# Reshaping a helical minibinder against a Pseudomonas TIGR02391 family protein

Target sequence: MIFGYIDLAVRFFDSPDLAISTAFRRLEDIVRDRIGVYDKSGSNLFKRAFEGDQSVLHWDDLDRGEQTGKSGLFVAVFLAYRNPRAHREMITDPSEAVREFMLINQLYILEALSIPRVNDVSV

Starting binder, 72 residues: MLSKEEMDEMLDLPPEVVTEEEMKEYFKLSAEWIEEIIKAKKNGEKLKEPPKKYKKAYKKLLKKIKEYKKKQ

The two are predicted to dock like this:
């Protein structure tokens, strides 16, 4: 990824709504590029990336419940916070914008920690 | 990385308790850690603990949140 999270983090307070919207879009692009699936967006993309035993990506040393919880976090955050921004103009209260960016921050950490599933005999 | 309990407390963060400069520094430090994770994965290295500066920043924020909640 050429422009990651850090430029948005540094400039967040200059334009919080822009930083949030850009962060969501870039996260989608990162995951889409990692898994090579370009016909999916939003929750469908994150489900293909992280959800279930057939997911492209996962987290090492987590049990099935933790995998489900972390994959679900991506879907829930996008449904709750990204989708409303795509459907209407929003001027977000600064305290709420910080909370939303905290959630996005966790998604970026989780994405960075995720690894591809290995389909070979060396388990 | 923040524990589930720590994340829940951070999401209940009252911005009137922390400054913009503190949050900017926290976001920057977490972004730098994300870059370290990506680099470690590309180099085949073990994922390390979060950097000391990042841990210090989030612990400072958590302390402020705890003190604010006691005031409530």
């Amino acid at each position: 990824m050429i422009f990651g999270y850090i430029d948005l983090a540094v400039r967040f307070f200059d334009s919080p709504d822009l930083a949030i919207s850009t962060a969501f879009r870039r996260l989608e692009d990162i995951v889409r590029d990692r898994i090579g699936v370009y016909d999916k967006s939003g929750s469908n993309l994150f489900k293909r990336a992280f959800e279930g035993d057939q997911s492209v990506l996962h987290w090492d040393d987590l049990d099935r419940g933790e995998q489900t919880g972390k994959s679900g976090l991506f879907v829930a955050v996008f449904l709750a916070y990204r989708n409303p921004r795509a459907h209407r103009e929003m001027i977000t209260d600064p305290s709420e914008a910080v909370r939303e960016f905290m959630l996005i921050n966790q998604l970026y950490i989780l994405e960075a920690l995720s690894i591809p599933r290995v389909n070979d005999v060396s388990v | 990385m923040l524990s589930k309990e720590e994340m829940d407390e951070m999401l209940d963060l009252p911005p009137e308790v922390v400054t913009e400069e503190e949050m900017k520094e926290y976001f920057k430090l977490s972004a730098e850690w994300i870059e370290e994770i990506i680099k470690a994965k590309k180099n085949g290295e073990k994922l390390k603990e979060p950097p000391k500066k990042y841990k210090k920043a989030y612990k400072k924020l958590l302390k402020k949140i705890k003190e604010y909640k006691k005031k409530q």

Our target is a TIGR02391 family protein from Pseudomonas, possibly just one domain of it. The site is largely helical and hydrophobic. The binder's first helix lies against target M102, L103 and Q106, while its second runs from target F13 past Y5 and I109 to A112. Every structure and binding effect we discuss is computed, and none is measured.

Replacements are always in the binder, and we compare each variant with the baseline, the best design so far.

## 1. K4W, I34V and I38K

We begin with I34, which rests on target Y5, Y108 and I109, and with K4 and I38, which have no steady partners.

Predicted affinity increases, and this variant becomes the baseline. V34 keeps the same neighbors, and W4 reaches target G69, K70 and L73. K38 forms a salt bridge with target E111 and a hydrogen bond to the backbone of target F3. Recruiting two idle positions probably helps, though we cannot divide the credit.

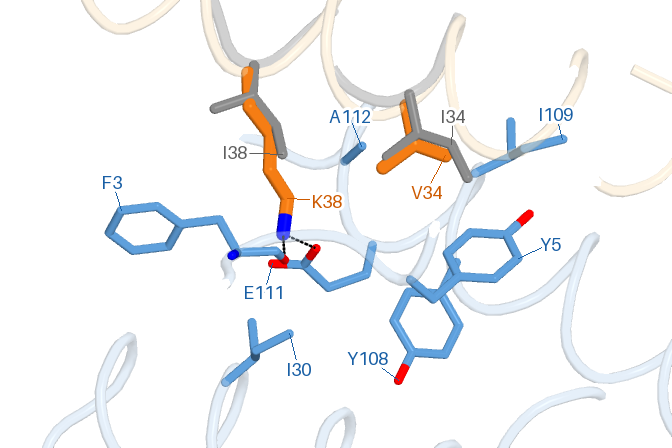
I34V and I38K near target F3, Y5, Y108, I109 and E111, with old side chains gray, new ones orange and target residues blue. Throughout, dashed lines are the polar contacts of just the one model drawn; the description keeps to bonds found in a majority of the models.

## 2. E20K, F27A and A31R

Binder F27 sits among target A9, F12, V98, F101, M102 and N105. E20 leans on target F13, and A31 on target Y5 and I6.

The variant scores far below the baseline, with no reliable bound structure. Removing a well-surrounded ring and forcing a long, charged side chain against hydrophobic residues are both plausible causes.

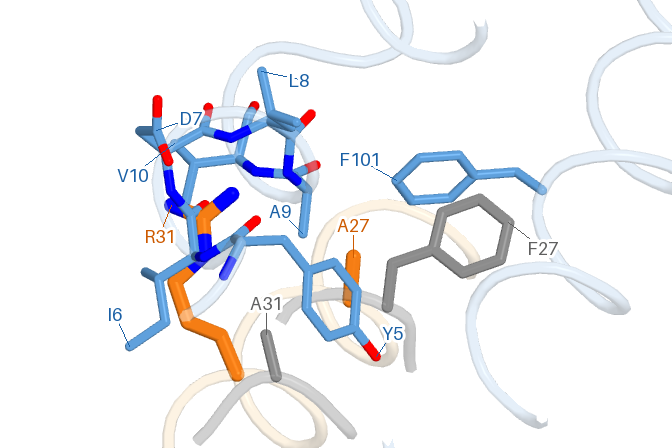
F27A and A31R laid onto the earlier design's pose, near target Y5, I6, A9 and F101.

## 3. L13N, E20F and S30M

Here binder L13 hydrogen-bonds through its backbone to target R99, S30 hydrogen-bonds to target Y5, and E20 touches target F13.

Predicted affinity is much lower, and the binder's placement is uncertain. Methionine lacks serine's hydroxyl and needs more room, which may contribute.

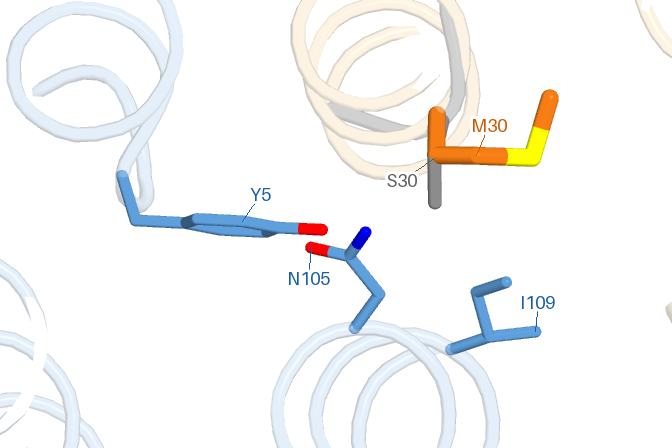
S30M beside target Y5, N105 and I109.

## 4. L11F, E20K and A31V

Binder L11 nestles against target R99 and L103, with a backbone hydrogen bond to R99. E20 and A31 meet target F13 and the Y5–I6 pair, respectively.

We see a large decrease in predicted affinity and no trustworthy complex. Larger side chains may crowd positions 11 and 31, but the charge reversal at 20, shared with variant 2, is also a suspect.

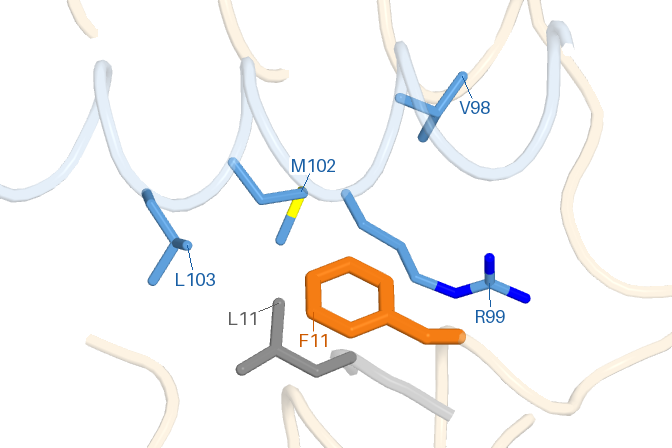
L11F laid onto the earlier design's pose, near target R99, M102 and L103.

## 5. W4Y, Y26H and S30F

Three ring-bearing residues come in. Beforehand, W4 contacts target G69, K70 and L73, Y26 grazes target M102 and N105, and S30 bonds to target Y5.

Predicted affinity is far lower, and no dependable binding mode emerges. As in variant 3, a bulky hydrophobic residue displaces S30, suggesting that a small polar one suits this spot.

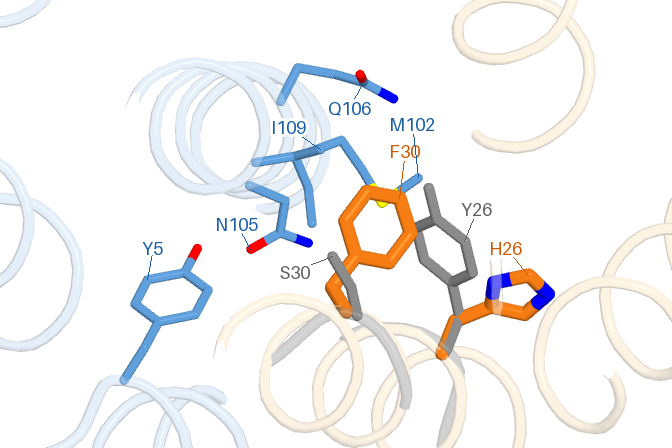
S30F and Y26H near target Y5, M102, N105 and I109.

## 6. F27Y, A31I and K41Q

Binder F27 occupies the pocket around target F101, and A31 faces target Y5 and I6. K41 hydrogen-bonds to the backbone of target A112 and S114, close to the like-charged target R34.

This scores well below the baseline, without a convincing docked structure. Any relief of charge repulsion may be outweighed by extra bulk at 27 and 31.

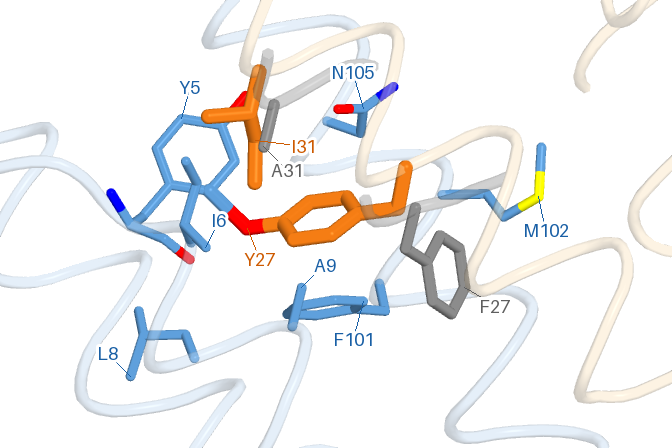
F27Y and A31I near target Y5, I6, A9, F101 and M102.

## 7. M10S, E32F and E35Y

Binder M10 lies on target M102, while both glutamates touch target I6.

Predicted affinity decreases. S10 only brushes target R99, F32 finds no steady partner, and Y35 shifts to target F3. Binder S30 and K38 also lose their hydrogen bonds. The new rings apparently fail to make up for the lost contacts.

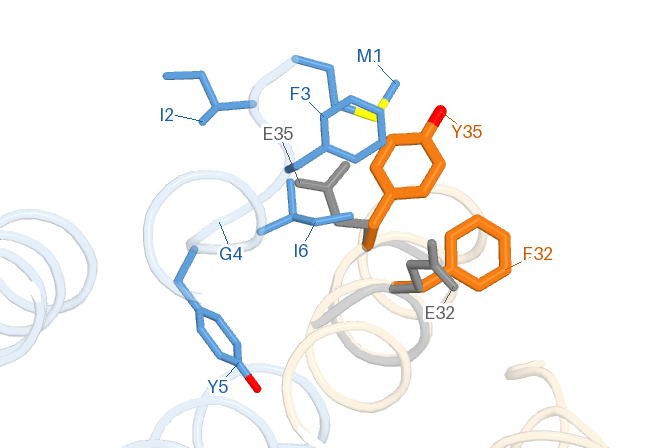
E35Y and E32F near target F3, Y5 and I6.

## 8. L2I, F27Y and A31L

The backbone of binder L2 hydrogen-bonds to target Q106. F27 fills its pocket, and A31 rests on target Y5 and I6.

The variant scores far below the baseline. I2 loses its bond, and Y27 keeps target A9, F101 and M102 but loses F12, V98 and N105. L31 retains alanine's partners. The larger side chains may keep the helix from seating as before.

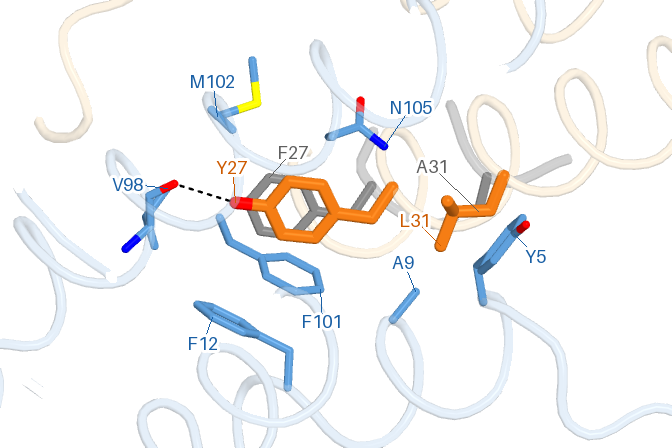
F27Y and A31L near target Y5, A9, F12, F101 and M102.

## 9. K28V

Now we change only K28, which lies against target V10.

Predicted affinity is higher, so V28 joins the baseline. It touches both target A9 and V10. This gain belongs to a single replacement, probably because a compact hydrophobic side chain suits that patch better than a flexible, charged one.

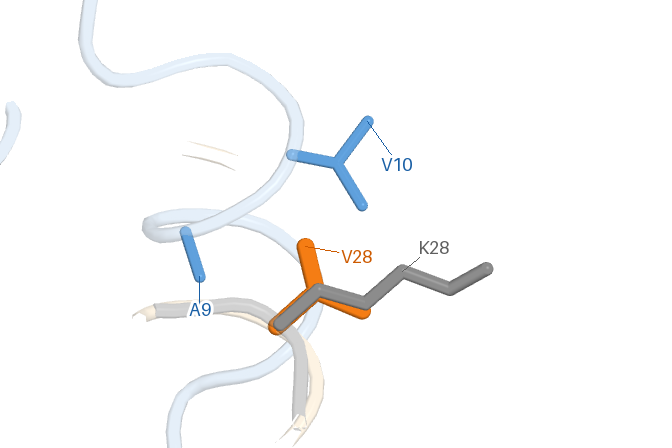
K28V beside target A9 and V10.

## 10. L11R, Y26L and I37P

Binder L11 contacts target R99 and L103, Y26 skims target N105, and I37 sits on target A112 and L113.

Predicted affinity decreases sharply, and the model cannot place the binder with confidence. Proline tends to break helices, and arginine at 11 would bring a positive charge near target R99. Either could be responsible.

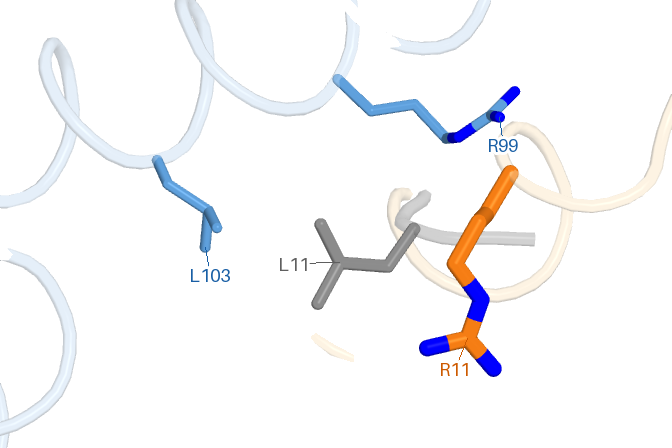
L11R beside target R99 and L103.

## 11. M10L, K41R and K46R

Binder M10 touches target M102, K41 bonds to the backbone of target A112 and S114, and K46, in a loop, has no steady partner.

Predicted affinity is essentially unchanged, and the baseline stays. L10 still meets target M102. R41 gains a salt bridge with target E111, but loses the S114 bond and presses against target R34. R46 pairs with target D60 and touches target I115. Gains and losses may simply cancel.

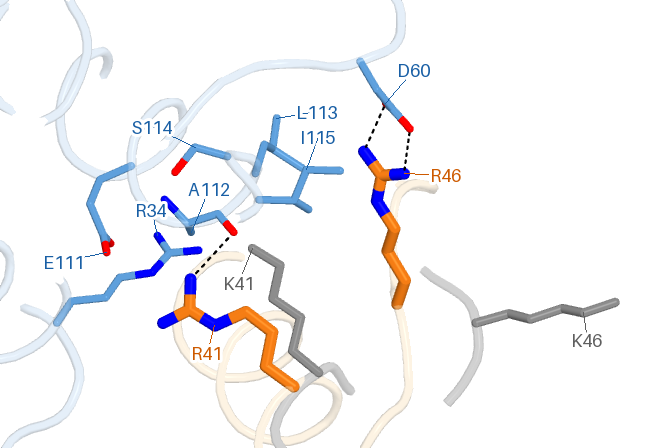
K41R and K46R near target R34, D60, E111 and I115.

## 12. L11I, A31Y and E32V

Before these replacements, L11 engages target R99 and L103, A31 touches target Y5 and I6, and E32 also touches I6.

Predicted affinity is much lower. I11 loses target L103 and its backbone bond, and V32 makes no lasting contact. Y31 adds a hydrogen bond to the target F3 backbone, but binder V34 and E35 lose target Y5 and I6, respectively. Perhaps the ring wedges its neighbors away.

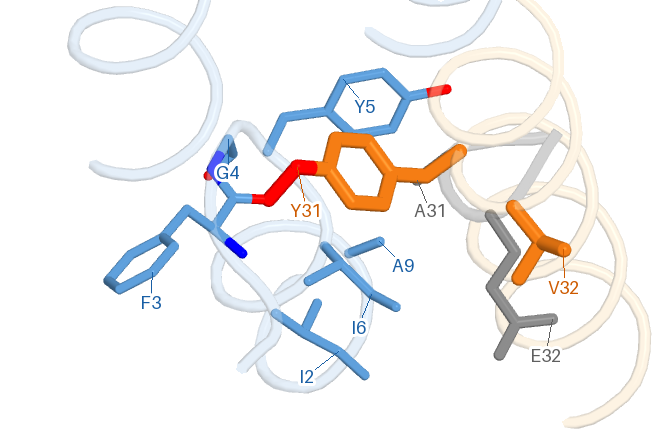
A31Y and E32V near target F3, G4, Y5 and I6.

## 13. L13F, F27Y and E35R

Binder L13 makes its backbone bond to target R99, F27 sits in the pocket by target F101, and E35 touches target I6.

The result scores below the baseline. The new phenylalanine keeps the backbone bond, while R35 scarcely reaches target I6. Y27 hydrogen-bonds to the target V98 backbone, which may not repay the cost of burying a hydroxyl.

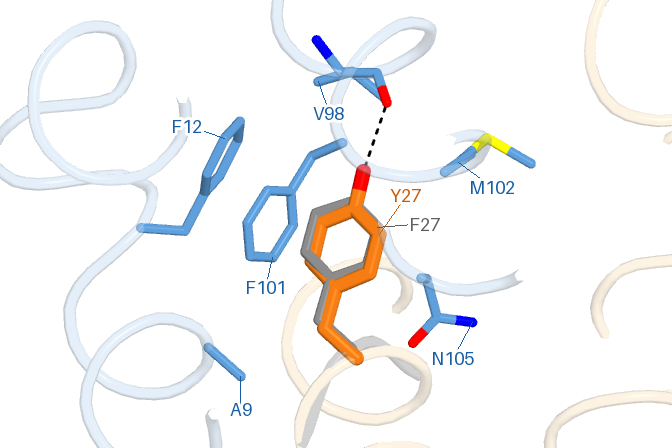
F27Y among target A9, F12, V98, F101 and M102.

## 14. M10L, K46R and Y58A

Of these binder residues, only M10 has a steady partner, target M102. K46 is in the loop, and Y58 is in the third helix.

Predicted affinity increases greatly, and all three replacements enter the baseline. R46 forms a salt bridge with target D60 and touches target I115, while L10 only grazes target M102. Binder W4 gains target W59 and D61, as binder M1 and L2 lose contacts.

Variant 11 also had M10L and K46R, so the difference lies in adding Y58A, keeping K41, or both. A58 has no steady target contact, so any effect is presumably indirect.

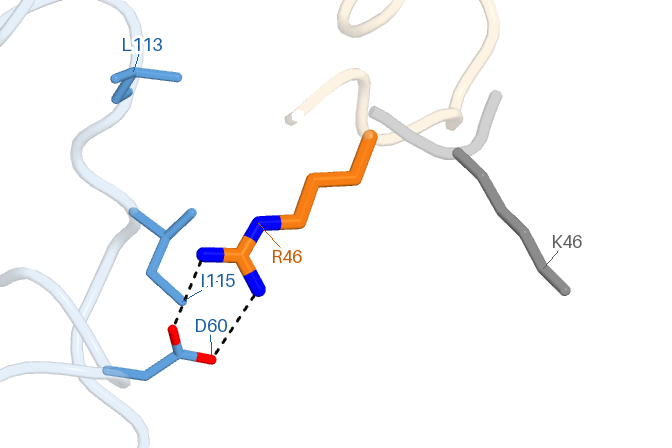
K46R near target D60, L113 and I115.

## 15. F27Y, V34H and R46V

Binder F27 is in its pocket, V34 contacts target Y5, Y108, I109 and A112, and R46 engages target D60 and I115.

This variant scores far below the baseline. Y27 again bonds to the target V98 backbone, and H34 bonds to target E111 but loses I109. V46 loses both partners. The new hydrogen bonds seem a poor trade for hydrophobic packing and a salt bridge.

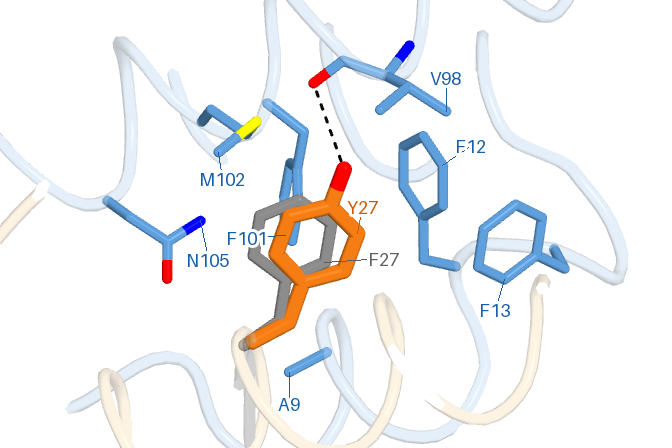
F27Y among target F12, V98, F101 and M102.

## 16. E20D, Y26H and E35K

These binder residues touch target F13, M102 and I6, respectively.

Predicted affinity is lower. Each new residue keeps its partner, so these local contacts do not explain the result. Farther away, binder W4 loses target W59 and D61 while binder M1 regains contacts, a shift that may contribute.

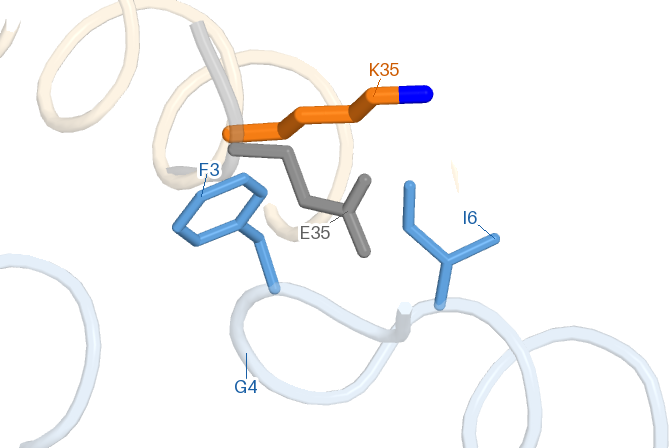
E35K near target F3, G4 and I6.

## What this target wants

The best design is variant 14, with a confidently modelled interface and a predicted affinity far above the start. It carries K4W, M10L, K28V, I34V, I38K, K46R and Y58A.

Final binder: MLSWEEMDELLDLPPEVVTEEEMKEYFVLSAEWVEEIKKAKKNGERLKEPPKKYKKAAKKLLKKIKEYKKKQ

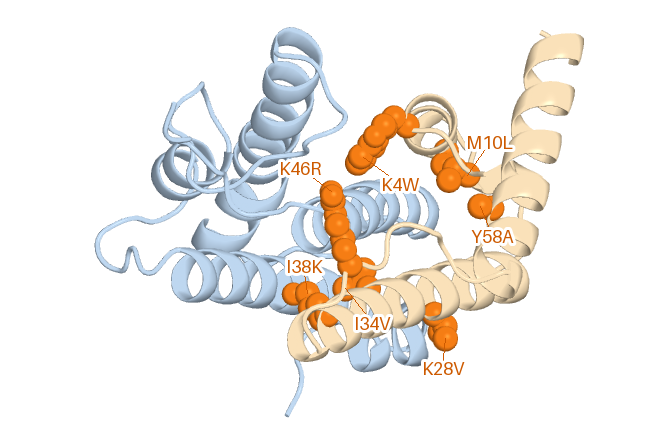
The whole final complex, with the target pale blue, the binder pale orange and side chains that differ from the start as orange spheres.

The predictions favor a hydrophobic core on the binder's second helix. M23 lies on target F13, V98 and M102, and F27 fills the pocket by target F12 and F101. Compact valines at 28 and 34 cover target A9–V10 and Y108–I109, and W33 and I37 meet target L113. They also favor small residues between these: serine at 30, now bonded to target N105, and alanine at 31. On the first helix, tryptophan at 4 reaches target W59 and L110, and leucine at 11 rests on target L103.

Around the edge, the predictions favor positive side chains, with K38 facing target E111 and R46 facing target D60, while K41 bonds to the target backbone.

They disfavor bulk at binder positions 30 and 31, tyrosine or alanine at 27, proline at 37, and replacing L11, E20 or E35. Since only K28V is tested alone, these are patterns across combined replacements, and each individual effect remains an inference.